Client: The target is the ribosomal processing cysteine protease Prp from Anaerococcus: MIDVTLLIKKEKRLGFAIKGHANFDQHGYDIVCAAVSILSYTAVNTLDYYEIDFDFFDDENEMKVSLKNSNEKSEIILNNFEIGIKTLLTNYNEYVNLNYREV

The starting design is an 87-residue minibinder: QSKKEKRRKLLRSNRATDRKLQKRMAAVRREMARAAADDDDDDDDFGAFGAGGGLPFAVLAALLTALQQNKKRLERVQKKQLKKVDQ

Folding the sequences together gives this model.
Amino acid sequence: MIDVTLLIKKEKRLGFAIKGHANFDQHGYDIVCAAVSILSYTAVNTLDYYEIDFDFFDDENEMKVSLKNSNEKSEIILNNFEIGIKTLLTNYNEYVNLNYREV
Amino acid sequence: QSKKEKRRKLLRSNRATDRKLQKRMAAVRREMARAAADDDDDDDDFGAFGAGGGLPFAVLAALLTALQQNKKRLERVQKKQLKKVDQ
């Protein structure tokens, strides 16, 4: 199960965390992991493209992106990421989960 | 000392990112090899992203390209974050 958590403060998106069990050797799980990676790292690269200040951490089990402050561009980028994950949930809800956490 | 630990953690994080992206690309390459070996398209299974089975070669190639571009662009992020810690 890939657990995606959006980080929320006062109804604004301040980042996301992804916890995955990448040690599954299931055929479909690997491709869904690739899709989530495309969405998440594209979000990071887009934040960077628009020169938004963020912290980024990654290890074998977790990826986390956090902002101190939101602005109009970061909201659009993180909303796009959220929509991408929700799109995956439509057909892959047995592999992907989406949660929200107040920060 | 806190600066030194932040730098070490970031280098570890950058290496983990690289390993994860390489794993994702390897998984997509395995699916491409399977799709290329299966030249007969008589058995259409429309589960395009379901469990990863039966994706067309062109779609898999696009996924691989996307992962490669993500990794390439992420190098800028990794350099900027290291630079920030060193200041």

How does it sit?

Consultant: Two helices, joined by a long loop, form the interface. Binder helix 1 runs from the target's acidic D58, D59 and E60, past Y41, to D30 and H27. Helix 2 lies along the target helix bearing I38, Y41, V44, N45 and D48. All structures and binding effects here are computed, not measured, and may be mistaken.

Client: In helix 1, R19 forms a salt bridge with target E60. If we make R19D, do we lose affinity?

Consultant: No, predicted affinity is kept. The aspartate has no lasting target contact, so the bridge seems dispensable. The starting design remains the running best.

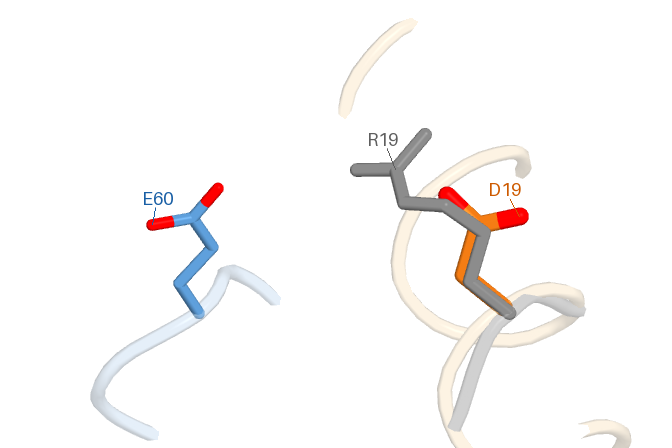
R19D beside target E60, with the old side chain gray, the new one orange and target residues blue. The close-ups each come from a single predicted structure, whose polar contacts are dashed; a bond that most other predictions lack is treated as absent in the text.

Client: Binder K20 packs against target D58 and E60, forms a salt bridge with D58 and hydrogen-bonds to D59's backbone. Is the K20H version a better binder than the running best?

Consultant: No, it is predicted to be poorer. Histidine hydrogen-bonds to D58 and D59's backbone but loses the packing and salt bridge. This acidic patch probably suits lysine's reach and charge better than a short, mostly neutral ring.

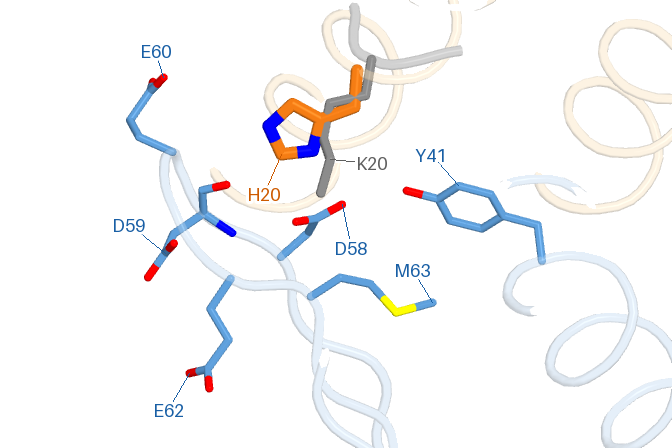
K20H with target Y41, D58, D59, E60, E62 and M63.

Client: In the binder's loop, G52 only grazes target H27 and G28. Would the G52T variant be preferred for engaging the target?

Consultant: No, neither is predicted to bind better. Threonine finds no stable partner, so we keep glycine.

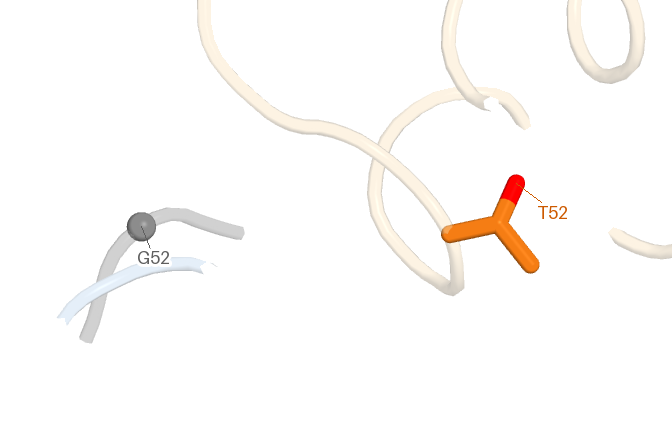
G52T with the old binder overlaid on the new pose and no target residue near enough to draw.

Client: In helix 2, L74 packs against target Y41 and V44, and its backbone hydrogen-bonds to N45. Does L74Y cost affinity?

Consultant: Yes, predicted affinity falls sharply. Tyrosine keeps those contacts and adds target F56, while binder R24 loses its packing on target S37. The contacts don't explain so large a drop, though the bulkier, polar-tipped ring may fit this hydrophobic patch badly.

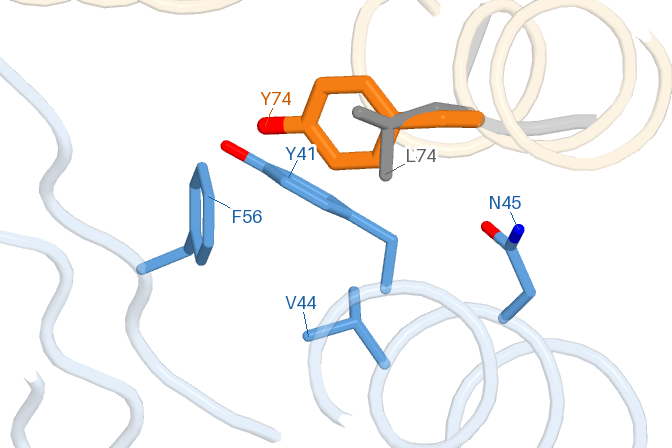
L74Y with target Y41, V44, N45 and F56.

Client: L21, in helix 1, also rests on target Y41. Is the L21N version a better binder?

Consultant: No, it is much poorer in the prediction. Asparagine still touches Y41, but a polar amide is probably a weak substitute for leucine against an aromatic ring. Binder R24 also lets go of target C33 and trades its hydrogen bond with S37 for one with Y41.

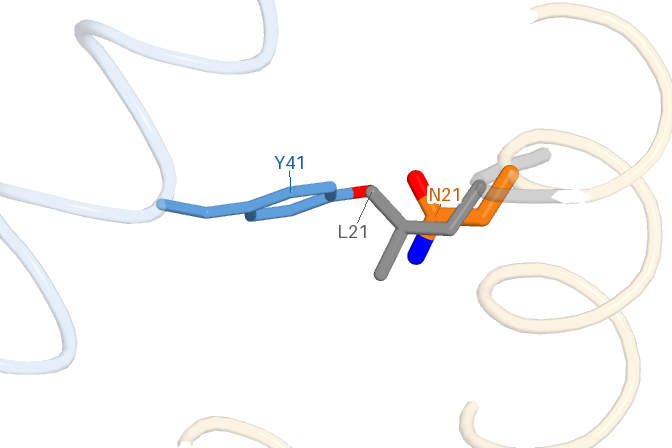
L21N beside target Y41.

Client: Farther along helix 1, R30 forms a salt bridge with target D30. Would the R30Q variant be preferred?

Consultant: No, their predicted binding is similar. Neutral glutamine makes no persistent contact, suggesting that this bridge adds little. Arginine stays.

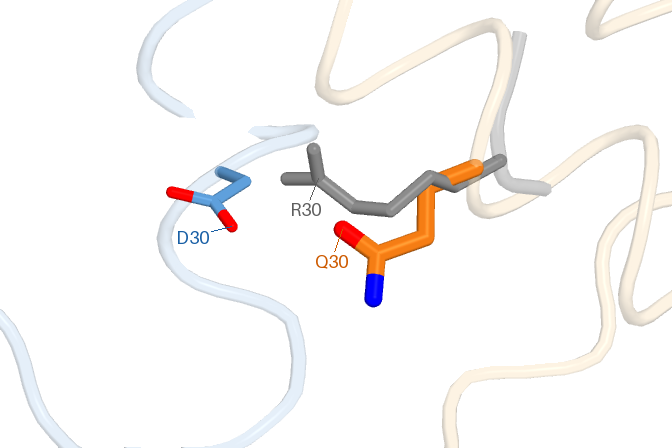
R30Q beside target D30.

Client: Binder loop residue A51 brushes target Y95. If we make A51P, do we lose affinity?

Consultant: No, affinity is expected to hold. Proline restricts the backbone and has no regular target contact, giving no reason to adopt it.

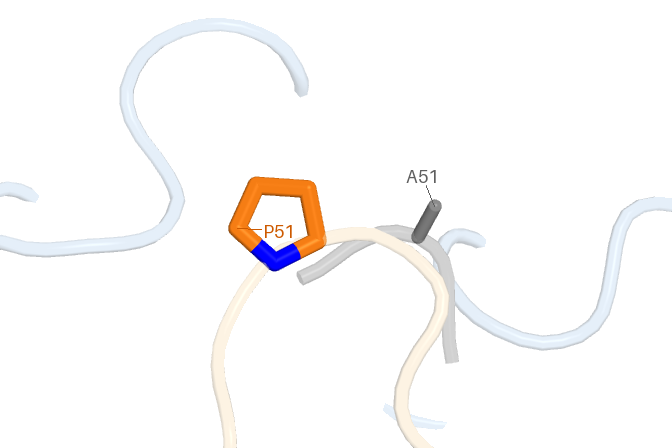
A51P with the old binder overlaid on the new pose and no target residue within drawing range.

Client: In helix 2, N70 packs on target Y41 and hydrogen-bonds to T42 and I38's backbone, while its own backbone bonds to N45. Is N70Y a better binder than the running best?

Consultant: No, it is predicted to be far poorer. Tyrosine abandons those hydrogen bonds, bonding instead to target D58 and packing on target Y41, V44 and M63. The pose shifts, and binder S13, A16 and T17 lose contacts. The ring is probably too large for asparagine's place.

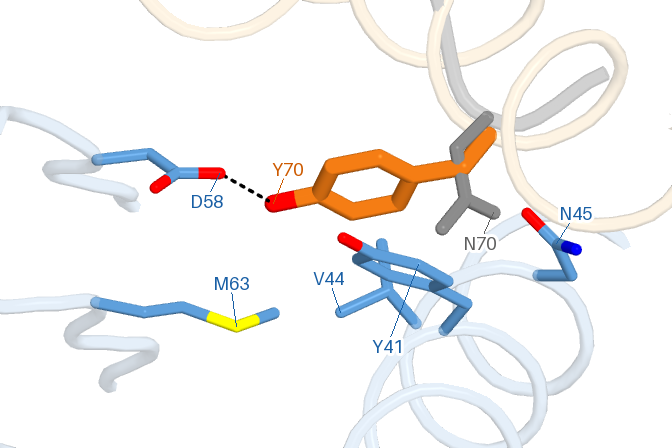
N70Y with target Y41, V44, N45, D58 and M63, the old binder overlaid on the new pose.

Client: Back to binder R30 and its bridge to target D30: would the R30K variant be preferred?

Consultant: No, neither has a predicted edge. Lysine keeps the charge but doesn't hold the bridge. As with glutamine, that seems to cost nothing, and we leave R30 unchanged.

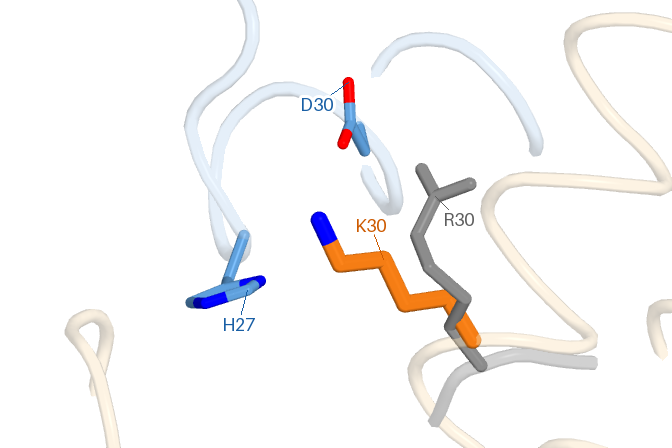
R30K with target H27 and D30.

Client: Take binder L74 again, against target Y41 and V44. If we make L74G, do we lose affinity?

Consultant: Yes, computed affinity falls, though less than with tyrosine. Glycine loses the packing and only skims target N45. Together, the variants suggest that this patch needs a medium-sized hydrophobic side chain.

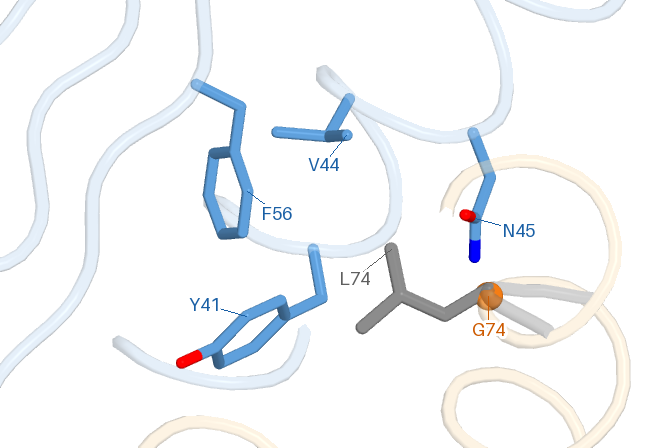
L74G with target Y41, V44, N45 and F56.

Client: In helix 1, R34 packs against target H27 and hydrogen-bonds to it. Is the R34L version a better binder?

Consultant: No, they are predicted to be on par. Leucine doesn't stay in touch with the target, so that contact looks optional. We keep arginine.

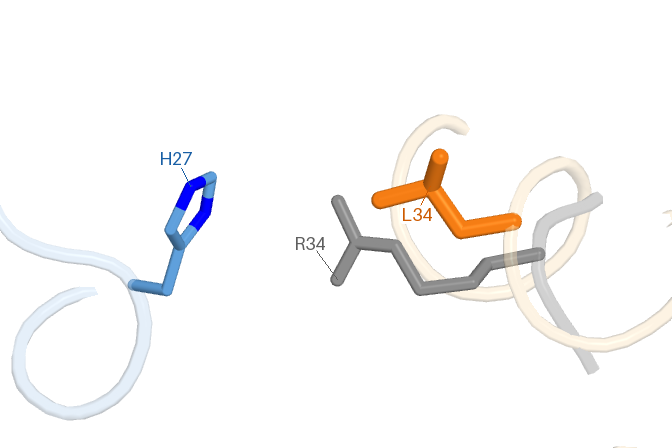
R34L beside target H27.

Client: Binder R24 packs on target C33, A34 and S37 and hydrogen-bonds to S37. Would the R24E variant be preferred?

Consultant: No, predicted binding is about equal, so arginine stays. Glutamate still packs on C33 and A34 and hydrogen-bonds to S37, and it adds a bond to target H21. Binder K20 meanwhile shifts toward target Y41. A long polar side chain of either charge apparently serves here.

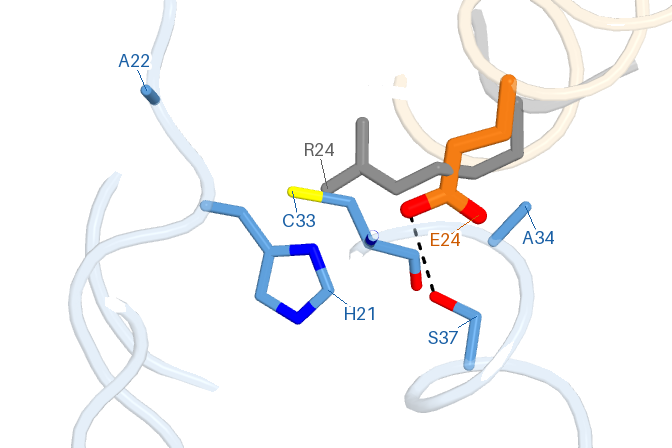
R24E with target H21, A22, C33, A34 and S37.

Client: In helix 2, R73 packs against target N45. If we make R73G, do we lose affinity?

Consultant: No, we are predicted to gain it, and this variant becomes the running best. Glycine hardly reaches N45, and binder N70 loses its hydrogen bond to the backbone of target I38. The contacts don't explain the gain, particularly as glycine usually destabilizes helices. Removing a bulky side chain may ease the fit.

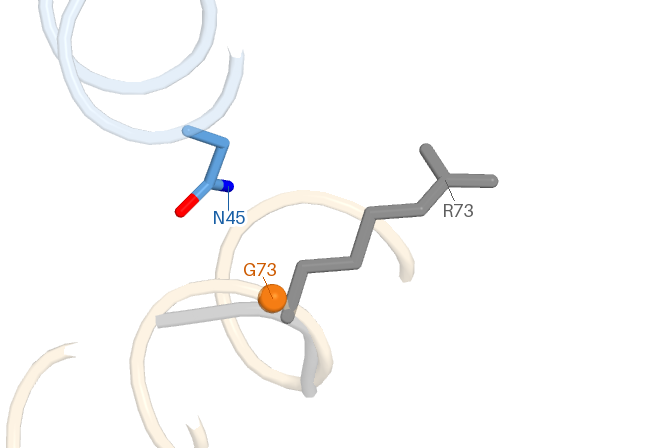
R73G beside target N45.

Client: With G73 in place, binder A51 lightly touches target H27. Is the A51S version a better binder than the running best?

Consultant: No, the predictions put them level. Serine's hydroxyl finds no steady target partner, and binder L55 loses its packing on target I31. Like proline, serine seems to offer nothing here, so alanine stays.

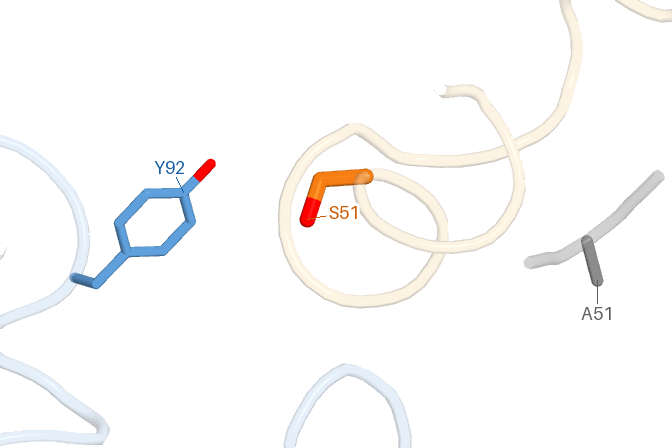
A51S near target Y92, the old binder overlaid on the new pose.

Client: In helix 2, L63 packs on target I38. Would the L63M variant be preferred?

Consultant: Yes, it is predicted to bind better and becomes the running best, keeping G73. Methionine retains I38 and also reaches target I31, A34 and A35, while binder R24 gains packing on A34. Its longer, flexible side chain probably covers this hydrophobic surface more fully than branched leucine.

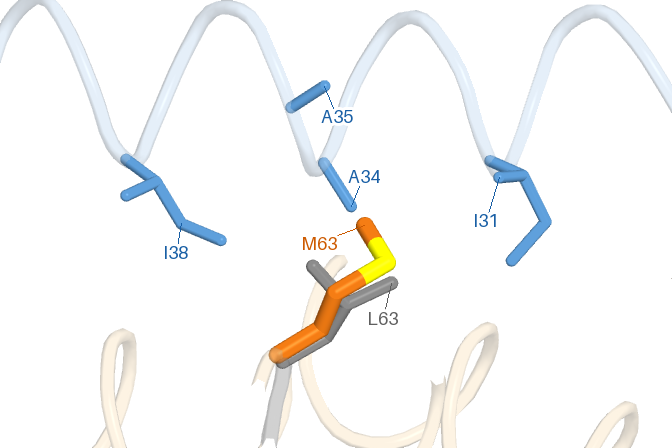
L63M with target I31, A34, A35 and I38.

Client: In this running best, K23 of helix 1 forms a salt bridge with target E60. Does K23R cost affinity?

Consultant: No, modelled affinity is about the same. Arginine preserves the bridge, although binder R24 loses contact with target H21. Either positive residue seems adequate, and lysine stays.

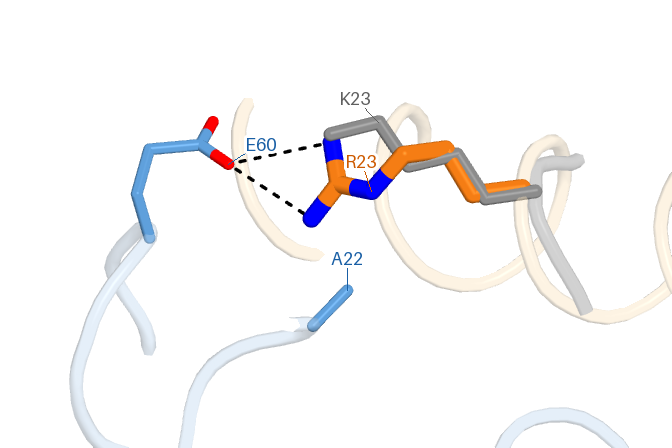
K23R with target A22 and E60.

Client: In helix 2, K80 packs against target D48 and forms a salt bridge with it. Is K80R a better binder than the running best?

Consultant: No, they are expected to bind alike. Arginine makes the same contacts, probably because it is also long and positive, so we keep lysine.

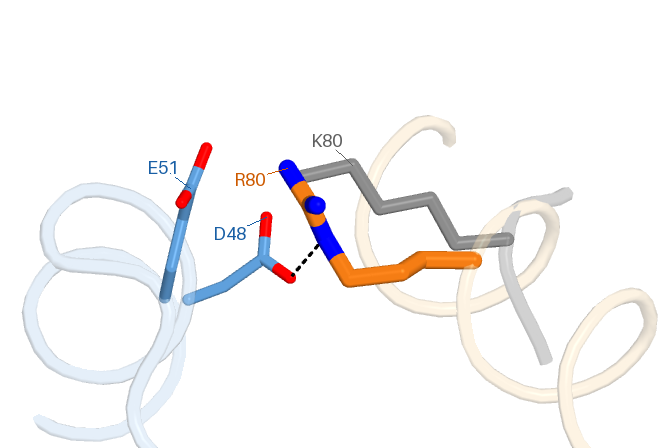
K80R with target D48 and E51.

Client: Which design is best overall?

Consultant: The one carrying R73G and L63M, which has a confidently modelled interface and is predicted to bind better than the start: QSKKEKRRKLLRSNRATDRKLQKRMAAVRREMARAAADDDDDDDDFGAFGAGGGLPFAVLAAMLTALQQNKKGLERVQKKQLKKVDQ

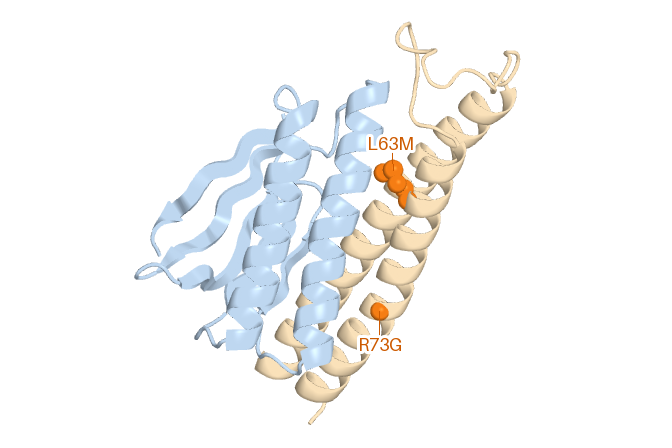
The final complex, with the target pale blue, the binder pale orange and side chains that differ from the start as orange spheres.

Client: What does this target want from a binder?

Consultant: The predictions favor well-fitted packing along the target helix from I31 to N45. That means methionine at binder position 63 against target I31, A34, A35 and I38, leucine at 21 against Y41, and leucine at 74 against Y41 and V44. They also favor compact, polar asparagine at 70 by target T42, lysine at 20 by target D58, and, for unclear reasons, glycine over arginine at 73.

Binder positions 19, 30 and 34 can each give up their polar contacts, and loop positions 51 and 52 tolerate the mutations tried. Position 24 accepts either charge, while 23 and 80 take lysine or arginine. The predictions argue most strongly against tyrosine at 70 or 74 and asparagine at 21, and also against glycine at 74 and histidine at 20.